# Designing a minibinder against a RelE/ParE family toxin

The target is a type II toxin-antitoxin system RelE/ParE family toxin from Roseobacteraceae.

Target sequence: MKPKRVTPAADEALAAIFDYINADNPEAAARYYSTALDTFFGLPDGFVPHRASDSLPEVIRALPVPGFGGYTLRIAILDDAVYLITALRPGLTDKMKDDRTLPGWDEV

Starting binder sequence: MSELERIAKEFLKAVKKGDPDKALALAEKFKAVYKSLGEYDSEVMNHWLEIRIYVSQVKRERRKKKRQ

All structures and binding effects here are computed, and only experiments could confirm them.

## S56K

S56K is expected to reduce affinity sharply. In the template, the best design so far, Ser56 in helix 3 hydrogen-bonds to target Asn22. With lysine, the binder cannot be placed reliably, so the cause is uncertain.

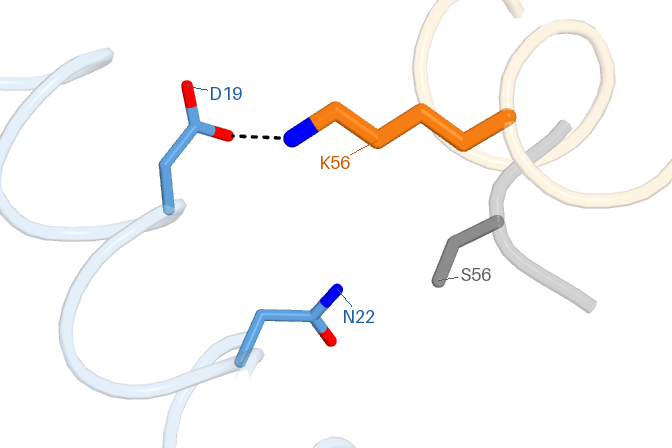
S56K near target Asp19 and Asn22, with the old side chain gray, the new one orange and target residues blue. Here and below, any dashes link polar atoms that lie close in one sampled model; the discussion ignores those that don't recur across predictions.

## G38P

The modelled interaction gets weaker with G38P. The binder's loop residue Gly38 has no lasting target contact, and proline only grazes target Pro8. Proline may restrict a backbone that glycine leaves flexible.

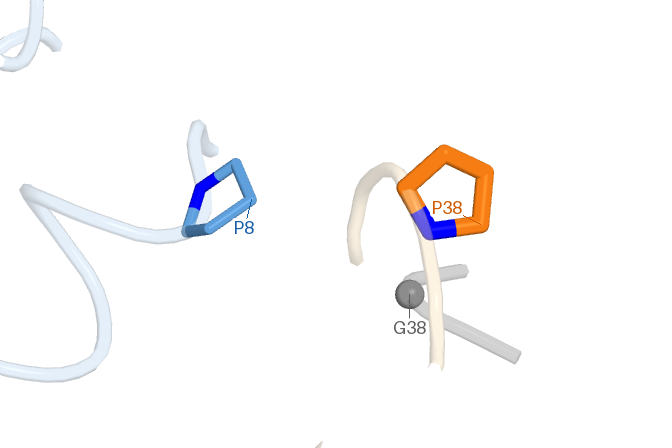
G38P beside target Pro8.

## L49M

L49M is inferior by the score. Leu49, in binder helix 3, rests against target Phe18, Tyr33 and Ser34, and methionine keeps only the aromatic pair. Binder Arg52 also loses target Phe18, and Ile53 loses target Ala30, suggesting that branched leucine seats this helix better.

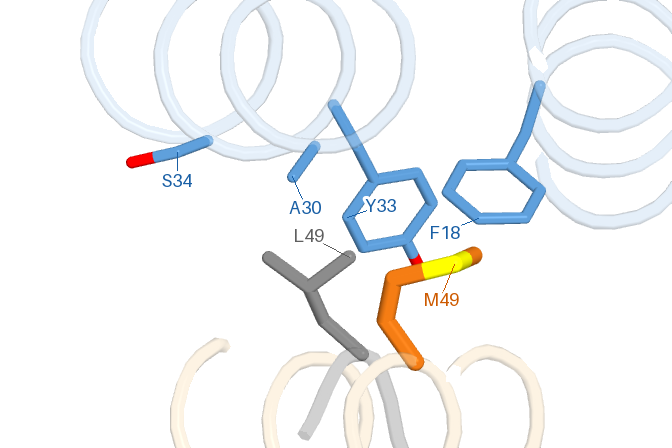
L49M with target Phe18, Ala30, Tyr33 and Ser34.

## K35R

K35R is expected to be a weaker binder. Lys35, in binder helix 2, forms a salt bridge with target Asp11. Arginine keeps the charge but makes no stable contact, perhaps because its geometry differs.

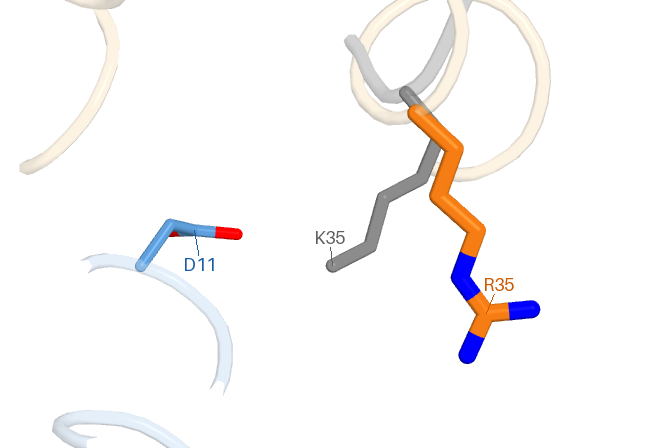
K35R near target Asp11.

## K35A

K35A also lowers predicted affinity. Alanine cannot bridge to target Asp11, and a new hydrogen bond from binder Arg60 to the backbone of target Asn22 does not compensate. Both replacements suggest that the salt bridge helps this template.

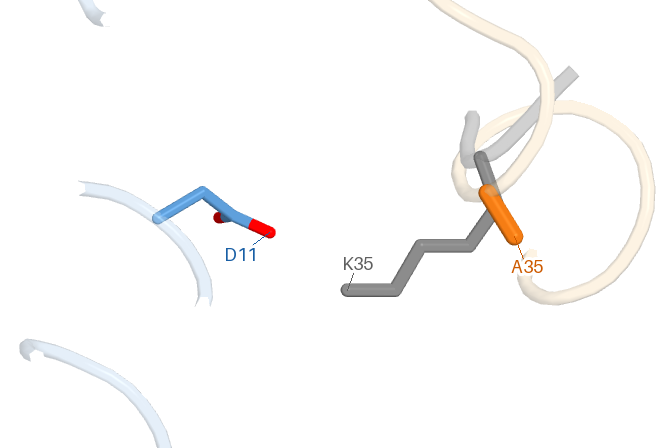
K35A near target Asp11.

## R52Y/I53P

R52Y/I53P is far inferior by the score. In helix 3, Arg52 lies against target Ala15 and Phe18 and pairs with Asp19, while Ile53 touches target Ala30. The mutant has no dependable placement. Tyrosine removes a charge and proline tends to break helices, so either could be responsible.

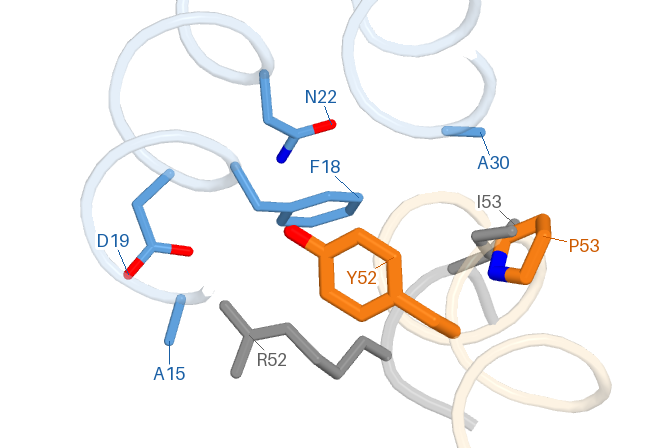
R52Y/I53P laid onto the template's pose, near target Ala15, Phe18, Asp19 and Ala30.

## S42L/M45I

With S42L/M45I, the modelled interaction gets much weaker. In the template's helix 3, Ser42 touches target Phe41, and Met45 nestles among target Val6, Leu37 and Phe41. The mutant's position is uncertain. Isoleucine may lack methionine's reach, or leucine may fit poorly at 42.

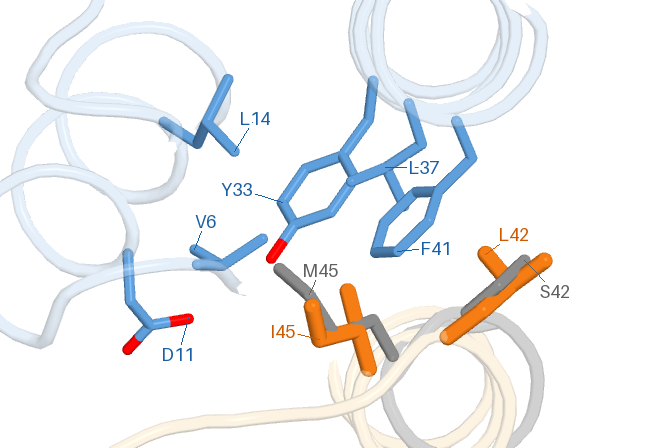
S42L/M45I with target Val6, Leu37 and Phe41 among the surrounding residues.

## I53L

I53L is expected to reduce affinity. Leucine keeps isoleucine's contact with target Ala30 and adds one with Phe18. The contacts do not explain the decline.

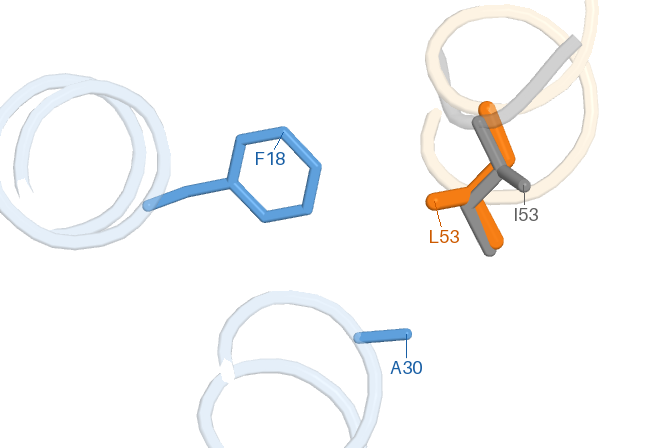
I53L beside target Phe18 and Ala30.

## L49F/R52E

L49F/R52E is expected to be a much weaker binder. No convincing arrangement emerges. Phenylalanine may crowd leucine's site by target Phe18 and Tyr33, while glutamate would face target Asp19 with a like charge. Their effects cannot be separated.

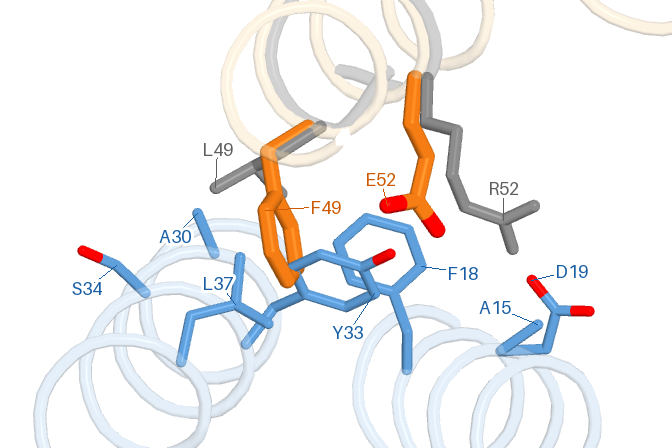
L49F/R52E laid onto the template's pose, near target Phe18, Asp19, Tyr33 and Ser34.

## L49Y/R52Y

Predicted affinity falls steeply with L49Y/R52Y. Again the binder has no well-defined position. The rings may be too bulky beside target Phe18, and tyrosine cannot reproduce the salt bridge to target Asp19.

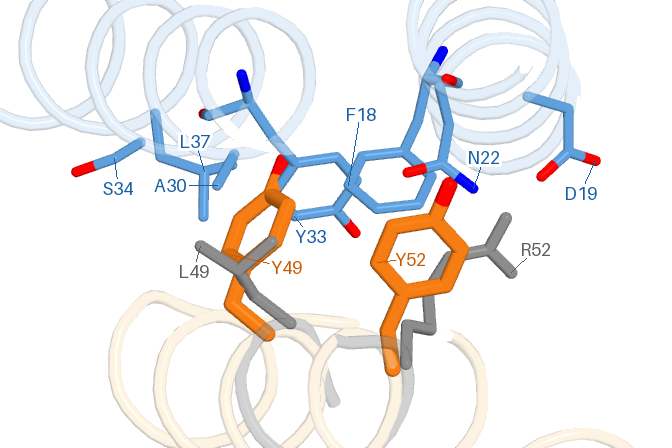
L49Y/R52Y laid onto the template's pose, near target Phe18, Asp19, Tyr33 and Ser34.

## Y40P/L49M

Y40P/L49M is greatly inferior by the score. The binder's loop residue Tyr40 covers target Val6, Thr7, Pro8 and Asp11, but the mutant cannot be located with confidence. Since L49M alone costs less, losing this ring or stiffening the loop probably adds to the damage.

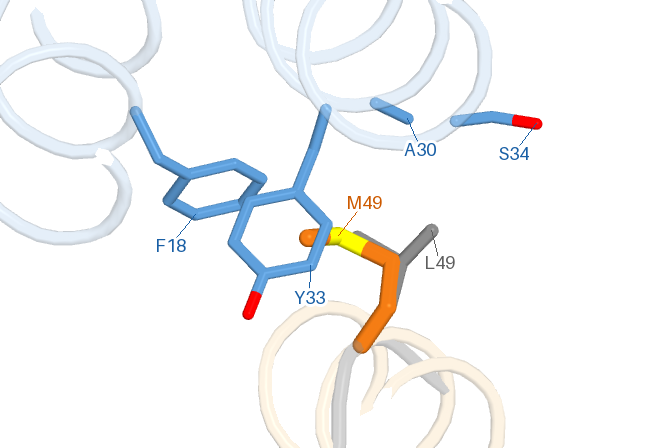
The L49M mutation of this pair laid onto the template's pose, near target Phe18, Ala30, Tyr33 and Ser34.

## R60A

R60A makes the modelled interaction much weaker. Arg60, late in binder helix 3, leans on target Pro26, and alanine has no persistent contact. The long side chain may anchor this end of the interface.

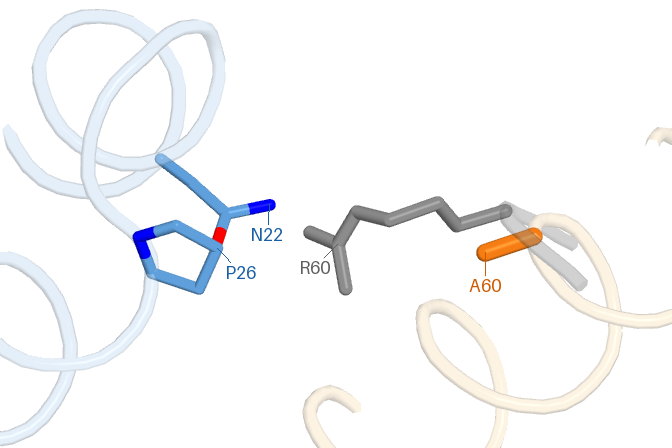
R60A near target Asn22 and Pro26.

## R60Q

R60Q is likewise expected to reduce affinity greatly. Glutamine only brushes target Pro26. An intermediate polar side chain seems insufficient, which points to arginine's length, its charge or both.

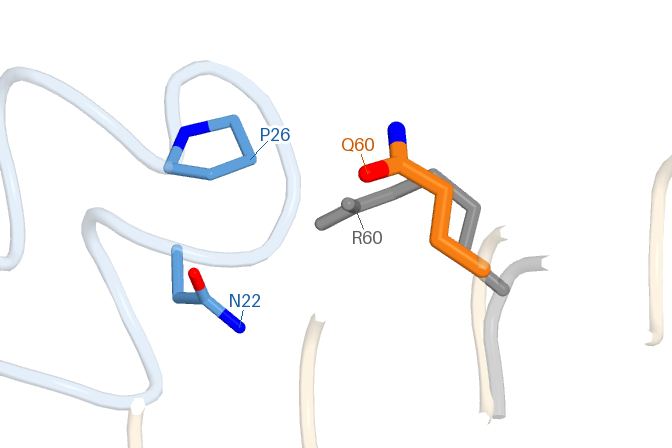
R60Q near target Asn22 and Pro26.

## S42E

S42E is superior by the score. Glutamate keeps serine's contact with target Phe41 but sits near the similarly charged target Asp38, so the contacts offer no clear explanation. Glutamate's greater helix propensity might steady the start of helix 3. This mutant becomes the template.

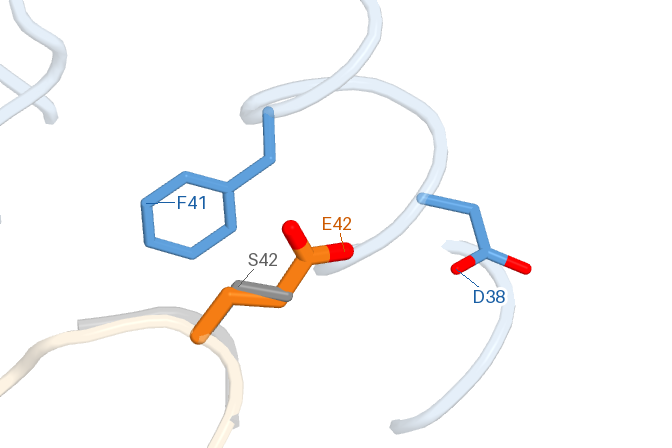
S42E beside target Asp38 and Phe41.

## R52Y

On the new template, R52Y is expected to be a far weaker binder. Arg52 here hydrogen-bonds to the backbone of target Ala15, lies along Ala15 and Phe18, and pairs with Asp19. Tyrosine leaves the placement unresolved. This mutation alone is enough for a large loss, probably because the site suits a flexible, positive side chain.

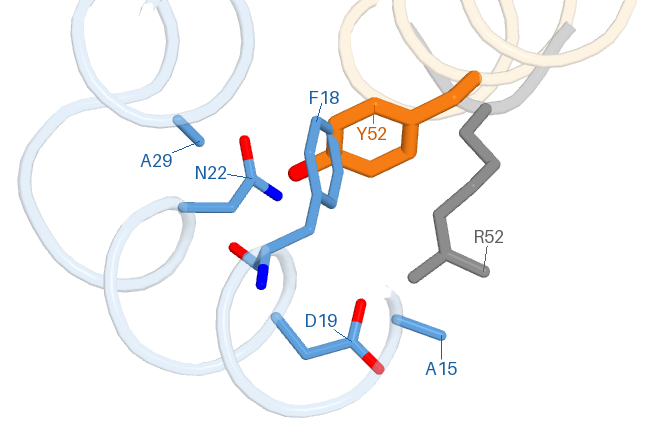
R52Y laid onto the template's pose, near target Ala15, Phe18 and Asp19.

## N46Y/W48L

N46Y/W48L is expected to enhance affinity. Both positions lie in binder helix 3. Where Asn46 only skims target Leu37, tyrosine sits against it and hydrogen-bonds to the side chain and backbone of target Asp38. Position 48 stays peripheral: tryptophan grazes target Tyr33, and leucine grazes Tyr33 and Asp11.

Elsewhere, binder Glu39 meets target Arg5, Tyr40 forms a backbone-to-backbone hydrogen bond with target Val6, and Arg52 hydrogen-bonds to target Tyr33. Binder Glu42 no longer sits close to target Asp38. However, Lys35 loses its salt bridge to target Asp11, and Leu49 loses target Phe18.

Tyr46 offers a plausible explanation, combining nonpolar surface with a hydroxyl, but neither mutation is tested alone. Both join S42E in the template.

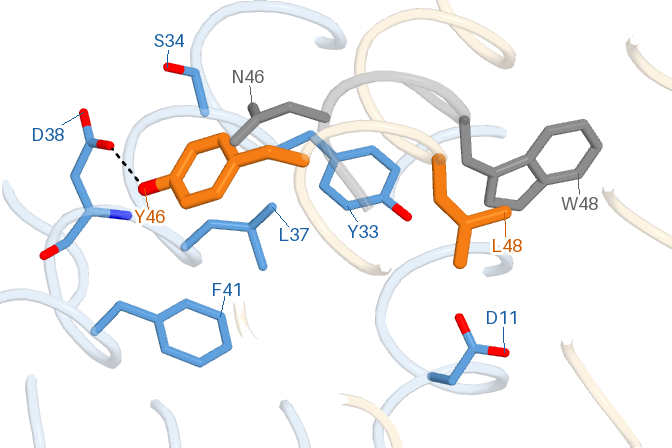
N46Y/W48L with target Asp11, Tyr33, Leu37 and Asp38.

## Y34A/G38P

Y34A/G38P leaves the modelled interaction about the same. Tyr34, in binder helix 2, touches and hydrogen-bonds to target Asp11, which alanine cannot do. Proline at 38 skims target Pro8, as glycine now does.

Binder Tyr40 loses target Val6 and Pro8, while Met45, Arg52 and Ile53 gain target Asp11, Ala15 and Phe18, respectively. These shifts may offset one another. The template is unchanged.

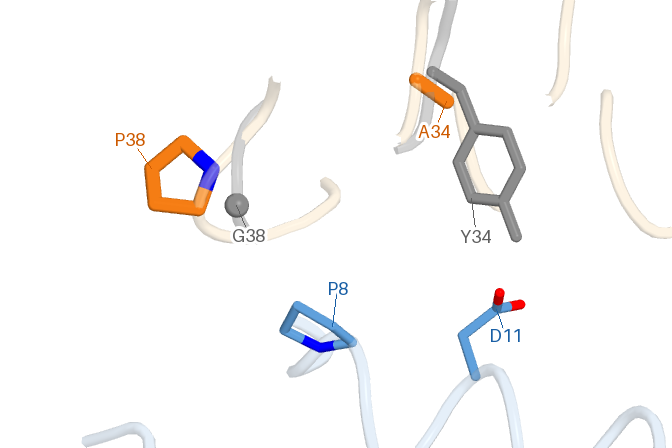
Y34A/G38P near target Pro8 and Asp11.

## S56K

On this template, S56K is roughly level by the score. Ser56 touches target Phe18 and hydrogen-bonds to Asn22. Lysine lies against both, trading the hydrogen bond for a salt bridge to target Asp19, and binder Ile53 gains target Phe18.

The same mutation is very costly in the starting design, so its effect appears to depend on the surrounding interface. The template keeps serine.

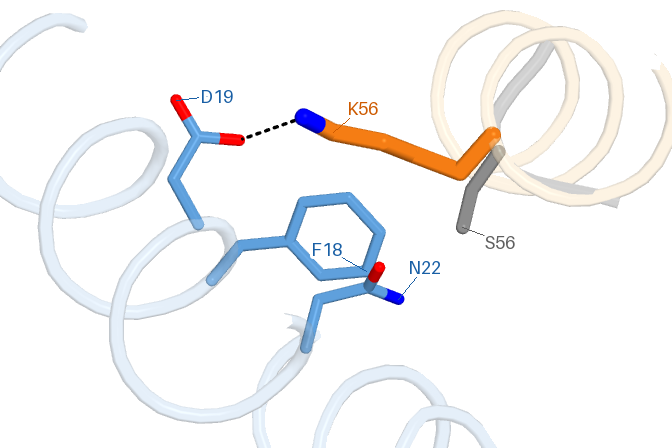
S56K with target Phe18, Asp19 and Asn22.

## The final design

The best design carries S42E/N46Y/W48L. It is far superior to the starting design by the score, and its interface is predicted with confidence.

Final binder sequence: MSELERIAKEFLKAVKKGDPDKALALAEKFKAVYKSLGEYDEEVMYHLLEIRIYVSQVKRERRKKKRQ

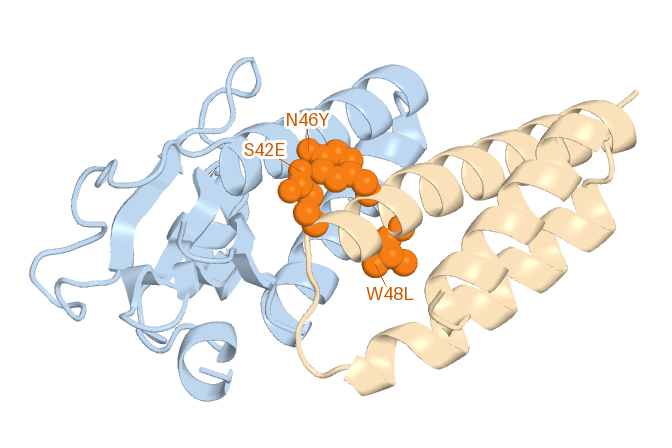
The final complex, with the target pale blue, the binder pale orange and side chains that differ from the start as orange spheres.

## What this target wants from a binder

The predictions favor a helix laid along the target's nonpolar surface, with polar contacts around it. Binder Met45 meets target Val6, Leu37 and Phe41, Leu49 meets Tyr33, Ser34 and Leu37, and Ile53 meets Ala30. Shape seems to matter, since even L49M and I53L lower predicted affinity.

Arginine is favored at binder positions 52 and 60. In the final model, Arg52 forms a salt bridge with target Asp11, touches Phe18 and hydrogen-bonds to Tyr33, while Arg60 rests on target Pro26. Glutamate is favored at 42, by target Phe41, as is Tyr46 paired with Leu48, the tyrosine engaging target Leu37 and Asp38.

In the loop, binder Tyr40 covers target Val6 through Pro8 and Asp11, and Glu39 pairs with target Arg5. Positions 34 and 56 appear more forgiving in the final design, while Lys35 helps early but later loses its salt bridge.

The predictions argue against tyrosine at 52 and shorter, neutral side chains at 60. Aromatics at 49, proline at 40 or 53, glutamate at 52 and S42L/M45I also warrant caution, though these appear only in double mutants.